# Nanobody binding to a Marinoscillum ABM domain

The target is an ABM domain-containing protein from Marinoscillum, possibly a single domain of it.

Target sequence: MTNQNIKEVVVYTLNEKVDPANAFAFVREILAGYHGVVSIETEQMLNDPLTYMDIIVWENAKQAQEAQQNFEKHPRASEFGHYFKETKFFAHFQPLQSN

The site spans a helix face (N22 to G33), the following loop, a strand (V38 to E41), and a patch around P75, R76 and Y83.

Starting nanobody: EVQLVESGGGLVQAGGSLRLSCAASGSISSFEFMGWYRQAPGKQRVVVASINSGGKTRYSNSVKGRFTISRDNAKNTVYLQMNSLKPEDTAVYYCWLILRTSRFYWGQGTQVTVSS

A model of the two together, with the target as the first chain:
């Protein structure tokens, strides 16, 4: 099985008094500390200004899973609750196969 | 393709200062985020400073008040001024950036060694 780029989709809410720019910067700072991140896009939910979706592209599933498993050990993991109230959705997705 | 070239690392005594530079070469339209992370032997990588396209800066608690990130948009260069250096600041320092297309790029790193 060839290694393929993996999409991570996270839907989350911010705490009400958090400046969204700081939350987005925090996520990007965390990601820069991992191997295998290709890109991140962030979109706001239509009609809910506190809810956002990140689409993160990883080089492969192993790197995505290692980041997920090691998140609690990140030196800045304790700051997470300052920014984020709730994770509504988290999953890893692979490209569809032909045939 | 964006290439990042770090410079300014070296050996310095505790209490000293260094200024790191990261020049982005090649064609880029704008930065979305830029920053510096470091990795000491046996430790995880951690971002110590970042700056966004609007000029907002952020710092880790371990360097706040001692390090200053800045940028020169005309030269596509980001700087890290490191003052009051401590032995625990010893690490390889890497520049990173995210372009408007959301793609990440990392530099090759520059060694900073702070002797007691």
């Amino acid at each position: 099985m060839t290694n393929q780029n993996i999409k991570e989709v996270v839907v989350y809410t911010l705490n009400e008094k958090v400046d969204p720019a700081n939350a987005f910067a925090f996520v990007r700072e965390i990601l820069a500390g991992y191997h295998g991140v290709v890109s991140i896009e962030t979109e706001q939910m239509l009609n809910d200004p506190l809810t956002y979706m990140d689409i993160i592209v990883w080089e492969n599933a192993k790197q995505a899973q290692e980041a997920q498993q090691n998140f609690e050990k990140h030196p800045r993991a304790s700051e997470f609750g300052h920014y984020f109230k709730e994770t509504k959705f988290f999953a890893h997705f692979q490209p569809l196969q032909s045939n | 393709e964006v290439q990042l070239v770090e410079s300014g690392g070296g050996l310095v005594q505790a209490g000293g200062s260094l200024r790191l530079s990261c020049a982005a070469s090649g064609s880029i339209s704008s930065f979305e985020f830029m920053g510096w992370y470091r990795q000491a032997p046996g430790k995880q990588r951690v971002v110590v400073a970042s700056i966004n396209s609007g000029g907002k800066t952020r710092y880790s608690n371990s360097v706040k008040g001692r390090f200053t990130i800045s940028r020169d948009n005309a030269k596509n260069t980001v700087y890290l001024q490191m003052n009051s250096l401590k032995p625990e600041d010893t690490a390889v320092y890497y520049c990173w950036l995210i372009l408007r297309t959301s793609r990440f790029y990392w530099g090759q790193g520059t060694q900073v060694t702070v002797s007691s």

Numbering is sequential along each chain and follows no antibody scheme. All structures and binding effects here are computed predictions, not measurements. Each step mutates the baseline, meaning the best binder so far.

## The helix face

Step 1 is F33E in CDR1, where the phenylalanine rests against target A25 and R28. Predicted binding is greatly diminished, and no reliable pose emerges. Despite the positive target R28 nearby, the position probably needs nonpolar surface more than an opposing charge.

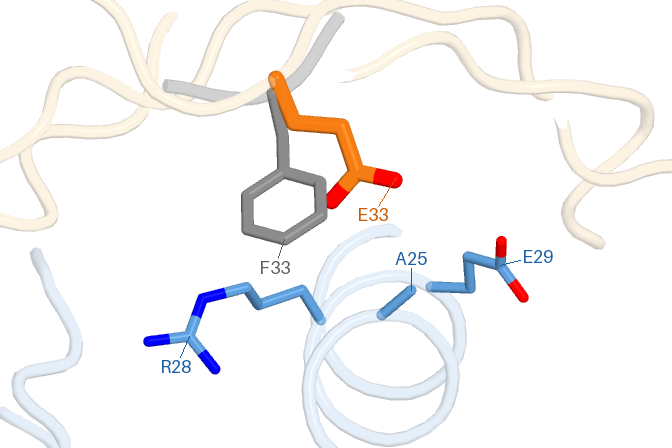
F33E overlaid on the baseline pose, with the old side chain gray, the new one orange, and target A25, R28 and E29 blue. These views use one predicted model apiece and draw its polar contacts as dashes; the discussion ignores those that don't recur across predictions.

Step 2 makes W96Y in CDR3, replacing a tryptophan that covers target A32. The prediction reads as a probable loss in affinity. The complex cannot be modelled with confidence; the smaller ring may fill this space less well.

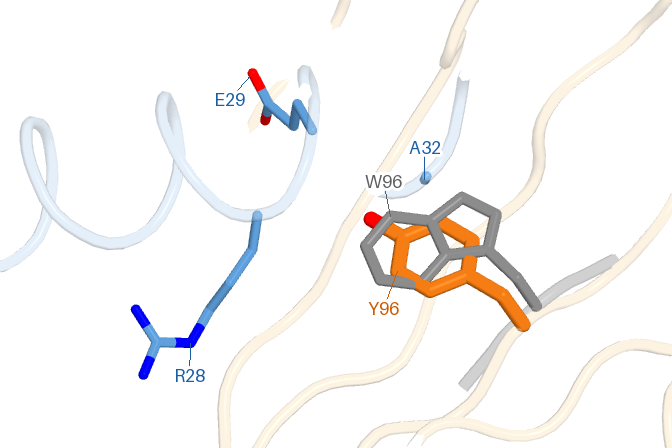
W96Y beside target R28, E29 and A32.

## The CDR3 tip

Step 3 is T101H, at a threonine with no stable target contact. With this mutation, predicted binding goes up, and it joins the baseline. The histidine only grazes target E41, while binder W96 gains contact with target R28 and binder K56 loses its hydrogen bond to target N22. These shifts do not clearly explain the gain.

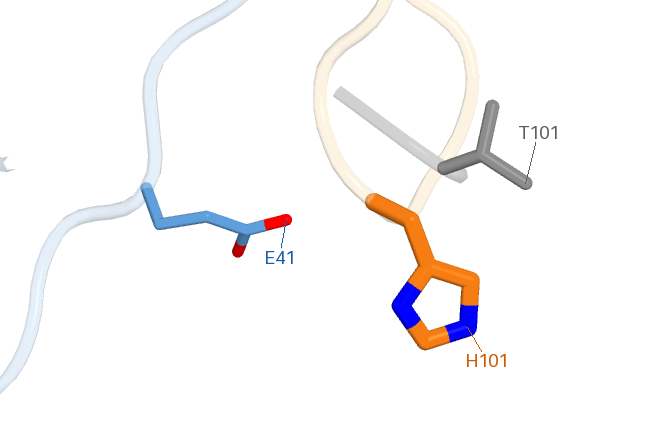
T101H near target E41.

Step 4 pairs R100D with S102G. The arginine has no lasting contact, while the serine hydrogen-bonds to the target I40 backbone and leans on I40 and E41. The variant's predicted affinity rises above the baseline, and both mutations are kept. Glycine retains the backbone-to-backbone bond with target I40, although binder E32 loses its salt bridge to target R28. Glycine may ease the loop against the strand, but its effect cannot be separated from the charge reversal.

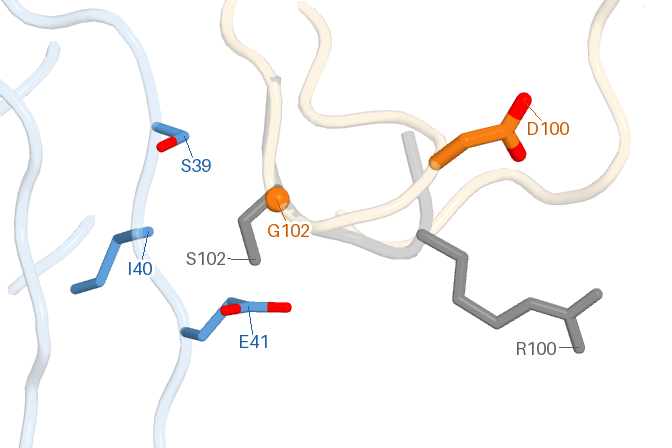
S102G and R100D with target S39, I40 and E41.

## Helix and strand contacts

Step 5 combines F33L and R58Q. Binder F33 lies on target A25 and R28. Binder R58, in CDR2, hydrogen-bonds to target N22 and Y83, touches A25 and forms a salt bridge with E29, though it sits near the like-charged R76. Predicted binding is sharply diminished. Both new side chains merely brush the helix, and binder K56 loses its salt bridge as binder E32 regains its own. Losing the arginine's polar network is a plausible cause, though this step does not isolate it.

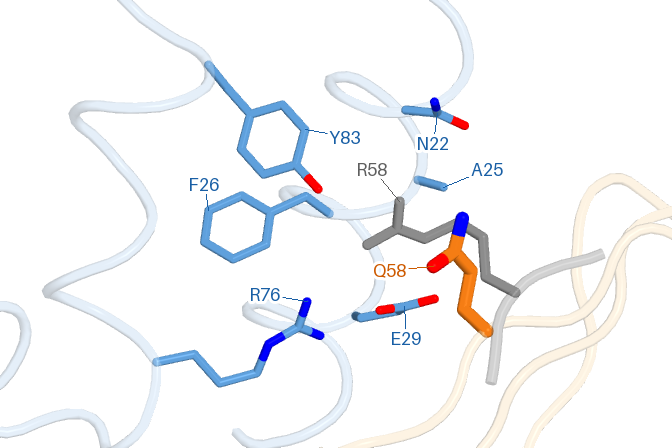
R58Q among target N22, A25, F26, E29, R76 and Y83.

Step 6 makes G102H and F104D. The glycine pairs with the target I40 backbone; the phenylalanine lies across target L31 and V37 through I40, with a backbone bond to V38. The computed result is a large loss in affinity, with no dependable pose. Aspartate probably suits this hydrophobic patch poorly, and histidine may crowd the strand.

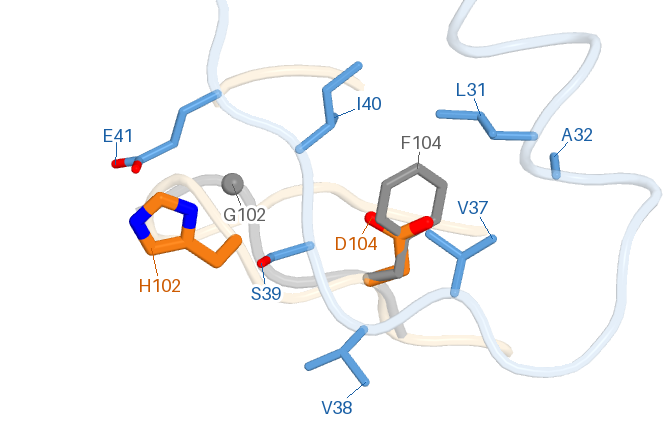
F104D and G102H overlaid on the baseline pose, with target L31, A32 and V37 through E41.

Step 7 brings together F33L, K56S and L99M. Binder F33 contacts target A25 and R28, binder K56 bridges to target D19 and touches A21, and binder L99 has no consistent partner. Predicted binding goes up, and all three carry forward. Leucine keeps both helix contacts, while serine and methionine make no steady ones. Binder E32 recovers its salt bridge to target R28, and binder F104 reaches target A32. No single mutation earns the credit, but leucine appears acceptable at 33 and the lysine's salt bridge dispensable.

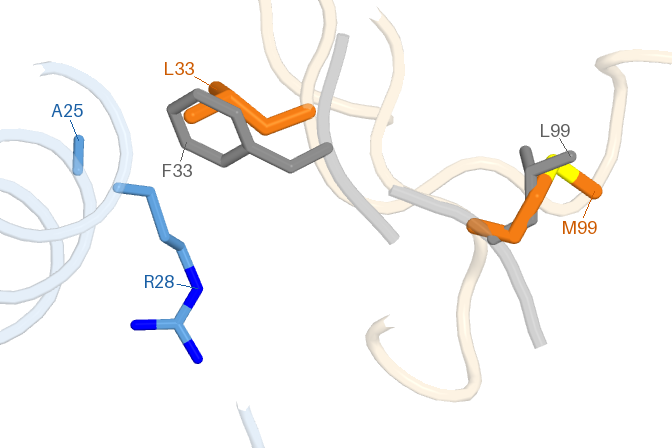
F33L and L99M with target A25 and R28.

## CDR3 along the strand

Step 8 is the reversion H101T, at a histidine that skims target E41. The variant's predicted affinity stays about level with the baseline, which keeps histidine. Threonine makes the same faint contact, suggesting that histidine matters little in this background.

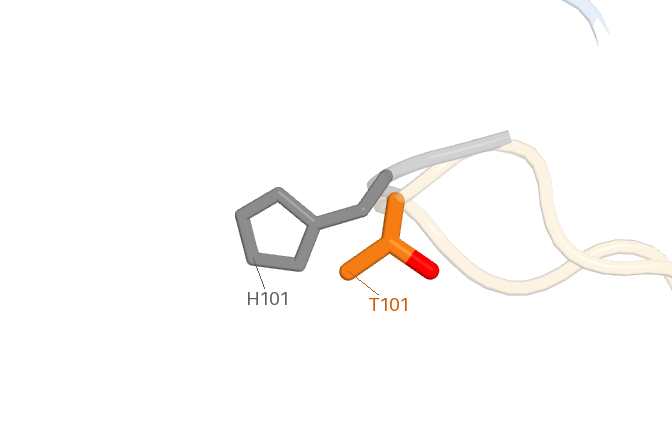
H101T, with no target residue close enough to draw.

Step 9 makes G102N and R103N. The glycine bonds to the target I40 backbone, and the arginine lightly touches target V38 and S39. Modelled binding is greatly diminished. Binder N102 keeps the backbone bond and adds packing against target I40 and E41, while binder N103 stays peripheral. The contacts alone do not explain the drop; a side chain at 102 may strain the loop.

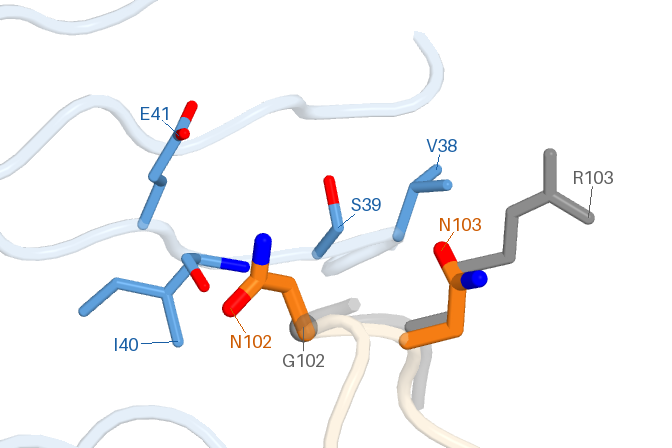
G102N and R103N along target V38 through E41.

## Around target E29

Step 10 pairs L33M with S50H. The leucine sits on target A25 and R28, and the CDR2 serine touches and hydrogen-bonds to target E29. The prediction is a large loss in affinity, and the binder finds no convincing placement. Histidine may be too bulky for the serine's niche, though methionine could contribute.

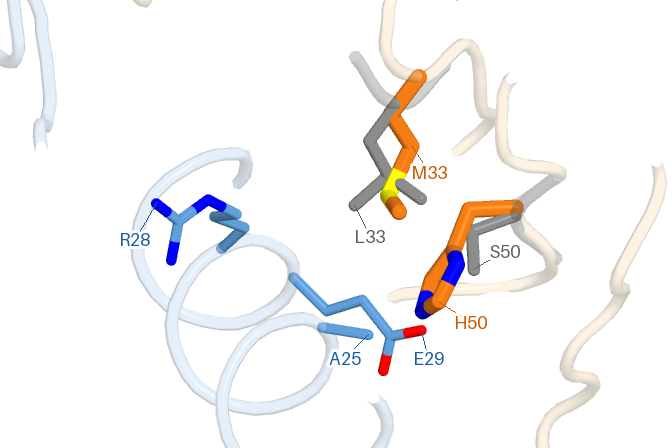
L33M and S50H overlaid on the baseline pose, near target A25, R28 and E29.

## The backbone pairing at target I40

Step 11 makes G102H alone, at the glycine paired with target I40. Predicted binding goes down steeply, and no trustworthy pose remains. Histidine is thus disruptive even with binder F104 intact, probably through crowding or loss of a backbone shape that glycine allows.

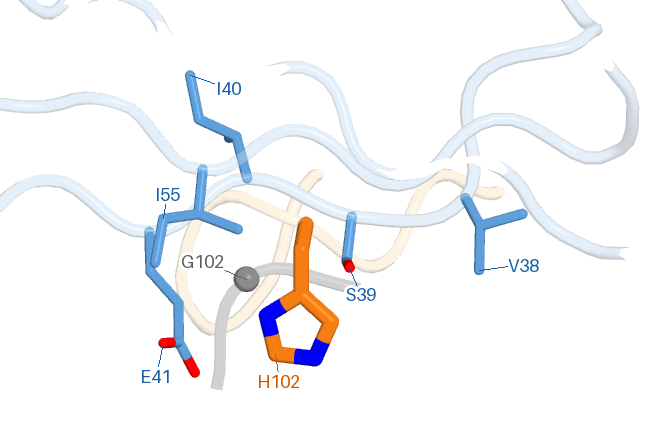
G102H overlaid on the baseline pose, with target V38 through E41 and I55.

Step 12 tries G102F at the same backbone-paired glycine. The variant's predicted affinity sinks far below the baseline. The binder docks differently, with phenylalanine against target V10, V27, F80 and F90 and a backbone hydrogen bond to T87. The ring probably cannot fit the original arrangement.

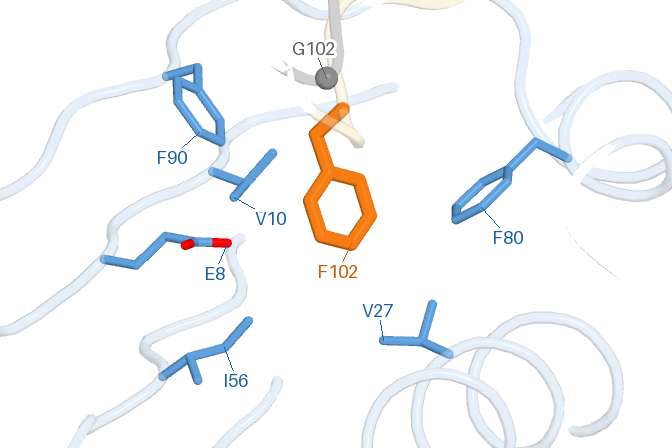
G102F with the old binder overlaid on the new pose, near target V10, V27, F80 and F90.

Step 13 combines M99Y, at a methionine without steady contacts, and G102S, at the partner of target I40. Predicted binding is diminished. Serine keeps the backbone pairing and adds a hydrogen bond to target I40, tyrosine finds no partner, and binder F104 loses its packing against target V38. Even a small side chain at 102 may carry a cost, though tyrosine could share the blame.

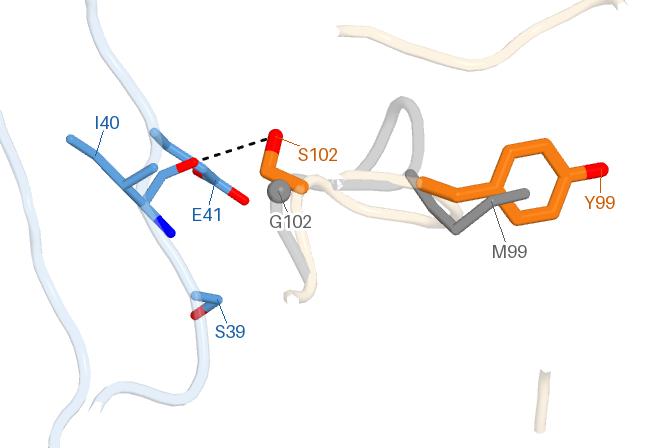
G102S and M99Y with target S39, I40 and E41.

## Hydrophobic contacts across helix and strand

Step 14 makes W96I and F104L. The tryptophan covers target E29 and A32, and the phenylalanine spans target L31, A32 and V37 through I40. A large loss in affinity is predicted. Isoleucine scarcely reaches target A32, and leucine holds the strand but loses target L31. Binder L33 also loses its helix contacts. The smaller aliphatic side chains probably underfill the interface.

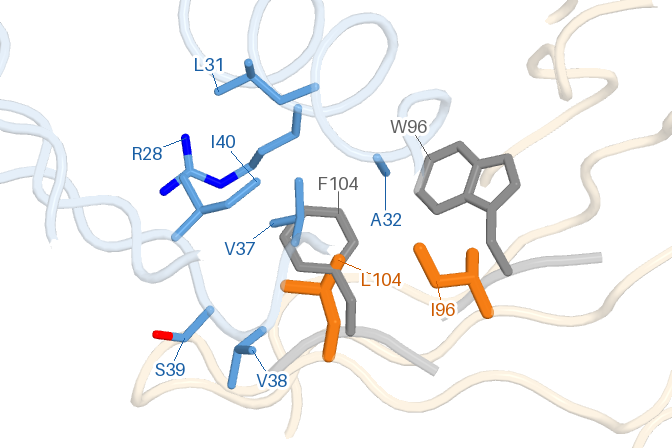
F104L and W96I facing target R28, L31, A32 and V37 through I40.

Step 15 pairs L33F with R103M. The leucine meets target A25 and R28, and the arginine grazes target V38 and S39. With these mutations, predicted binding goes down. Phenylalanine adds contact with target E29 and methionine settles on target V38, but packing is lost between binder E32 and target R28, and between binder F104 and target A32. Added bulk at 33 may shift its neighbors, though neither mutation is isolated.

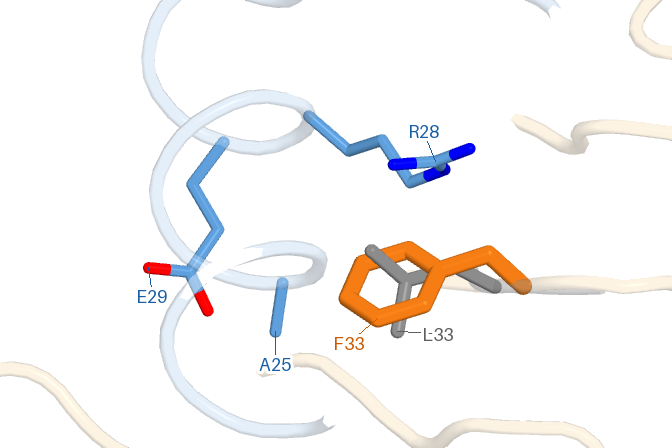
L33F against target A25, R28 and E29.

Step 16 makes L33Y, W96Y and R103Y. The leucine contacts target A25 and R28, the tryptophan target E29 and A32, and the arginine, faintly, target V38 and S39. The variant's predicted affinity falls below the baseline. Binder Y33 keeps its helix contacts and Y103 lies more fully on the strand, but binder Y96 and S50 both lack packing against target E29. Thinner coverage there may be responsible, consistent with the loss from W96Y alone.

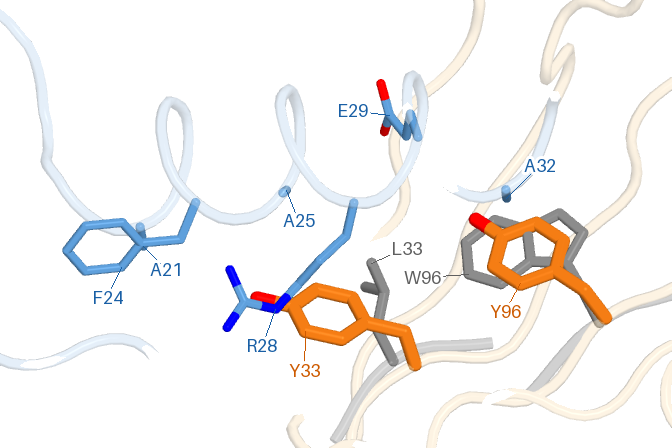
L33Y and W96Y along the target helix, including A25, R28, E29 and A32.

## The whole interface

The best design comes from step 7 and carries F33L, K56S, L99M, R100D, T101H and S102G. It has a confidently modelled interface and is predicted to bind far better than the starting nanobody.

Best sequence: EVQLVESGGGLVQAGGSLRLSCAASGSISSFELMGWYRQAPGKQRVVVASINSGGSTRYSNSVKGRFTISRDNAKNTVYLQMNSLKPEDTAVYYCWLIMDHGRFYWGQGTQVTVSS

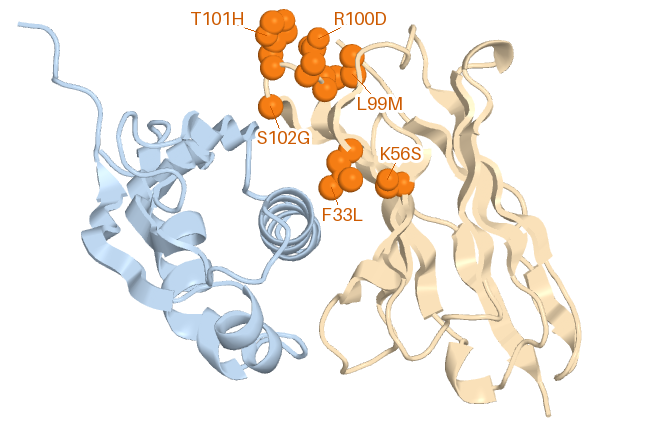
The final complex, with the target pale blue, the binder pale orange, and side chains that differ from the start as orange spheres.

Against the target helix, the predictions favor a hydrophobic residue at binder position 33, leucine in the best design, and tryptophan at 96. They also favor keeping the polar contacts around them: small S50 and positive R58 at target E29, with binder E32 available to pair with target R28.

Along the strand, they favor glycine at 102 and phenylalanine at 104, whose backbones pair with target I40 and V38 while the ring covers the patch around target L31 and V37. Binder positions 56 and 99 to 101 contribute little direct contact.

The predictions disfavor glutamate at 33, a smaller side chain at 96 and bulk at 102. On the weaker evidence of combined mutations, they also disfavor enlarging S50 or replacing R58, R103 or F104.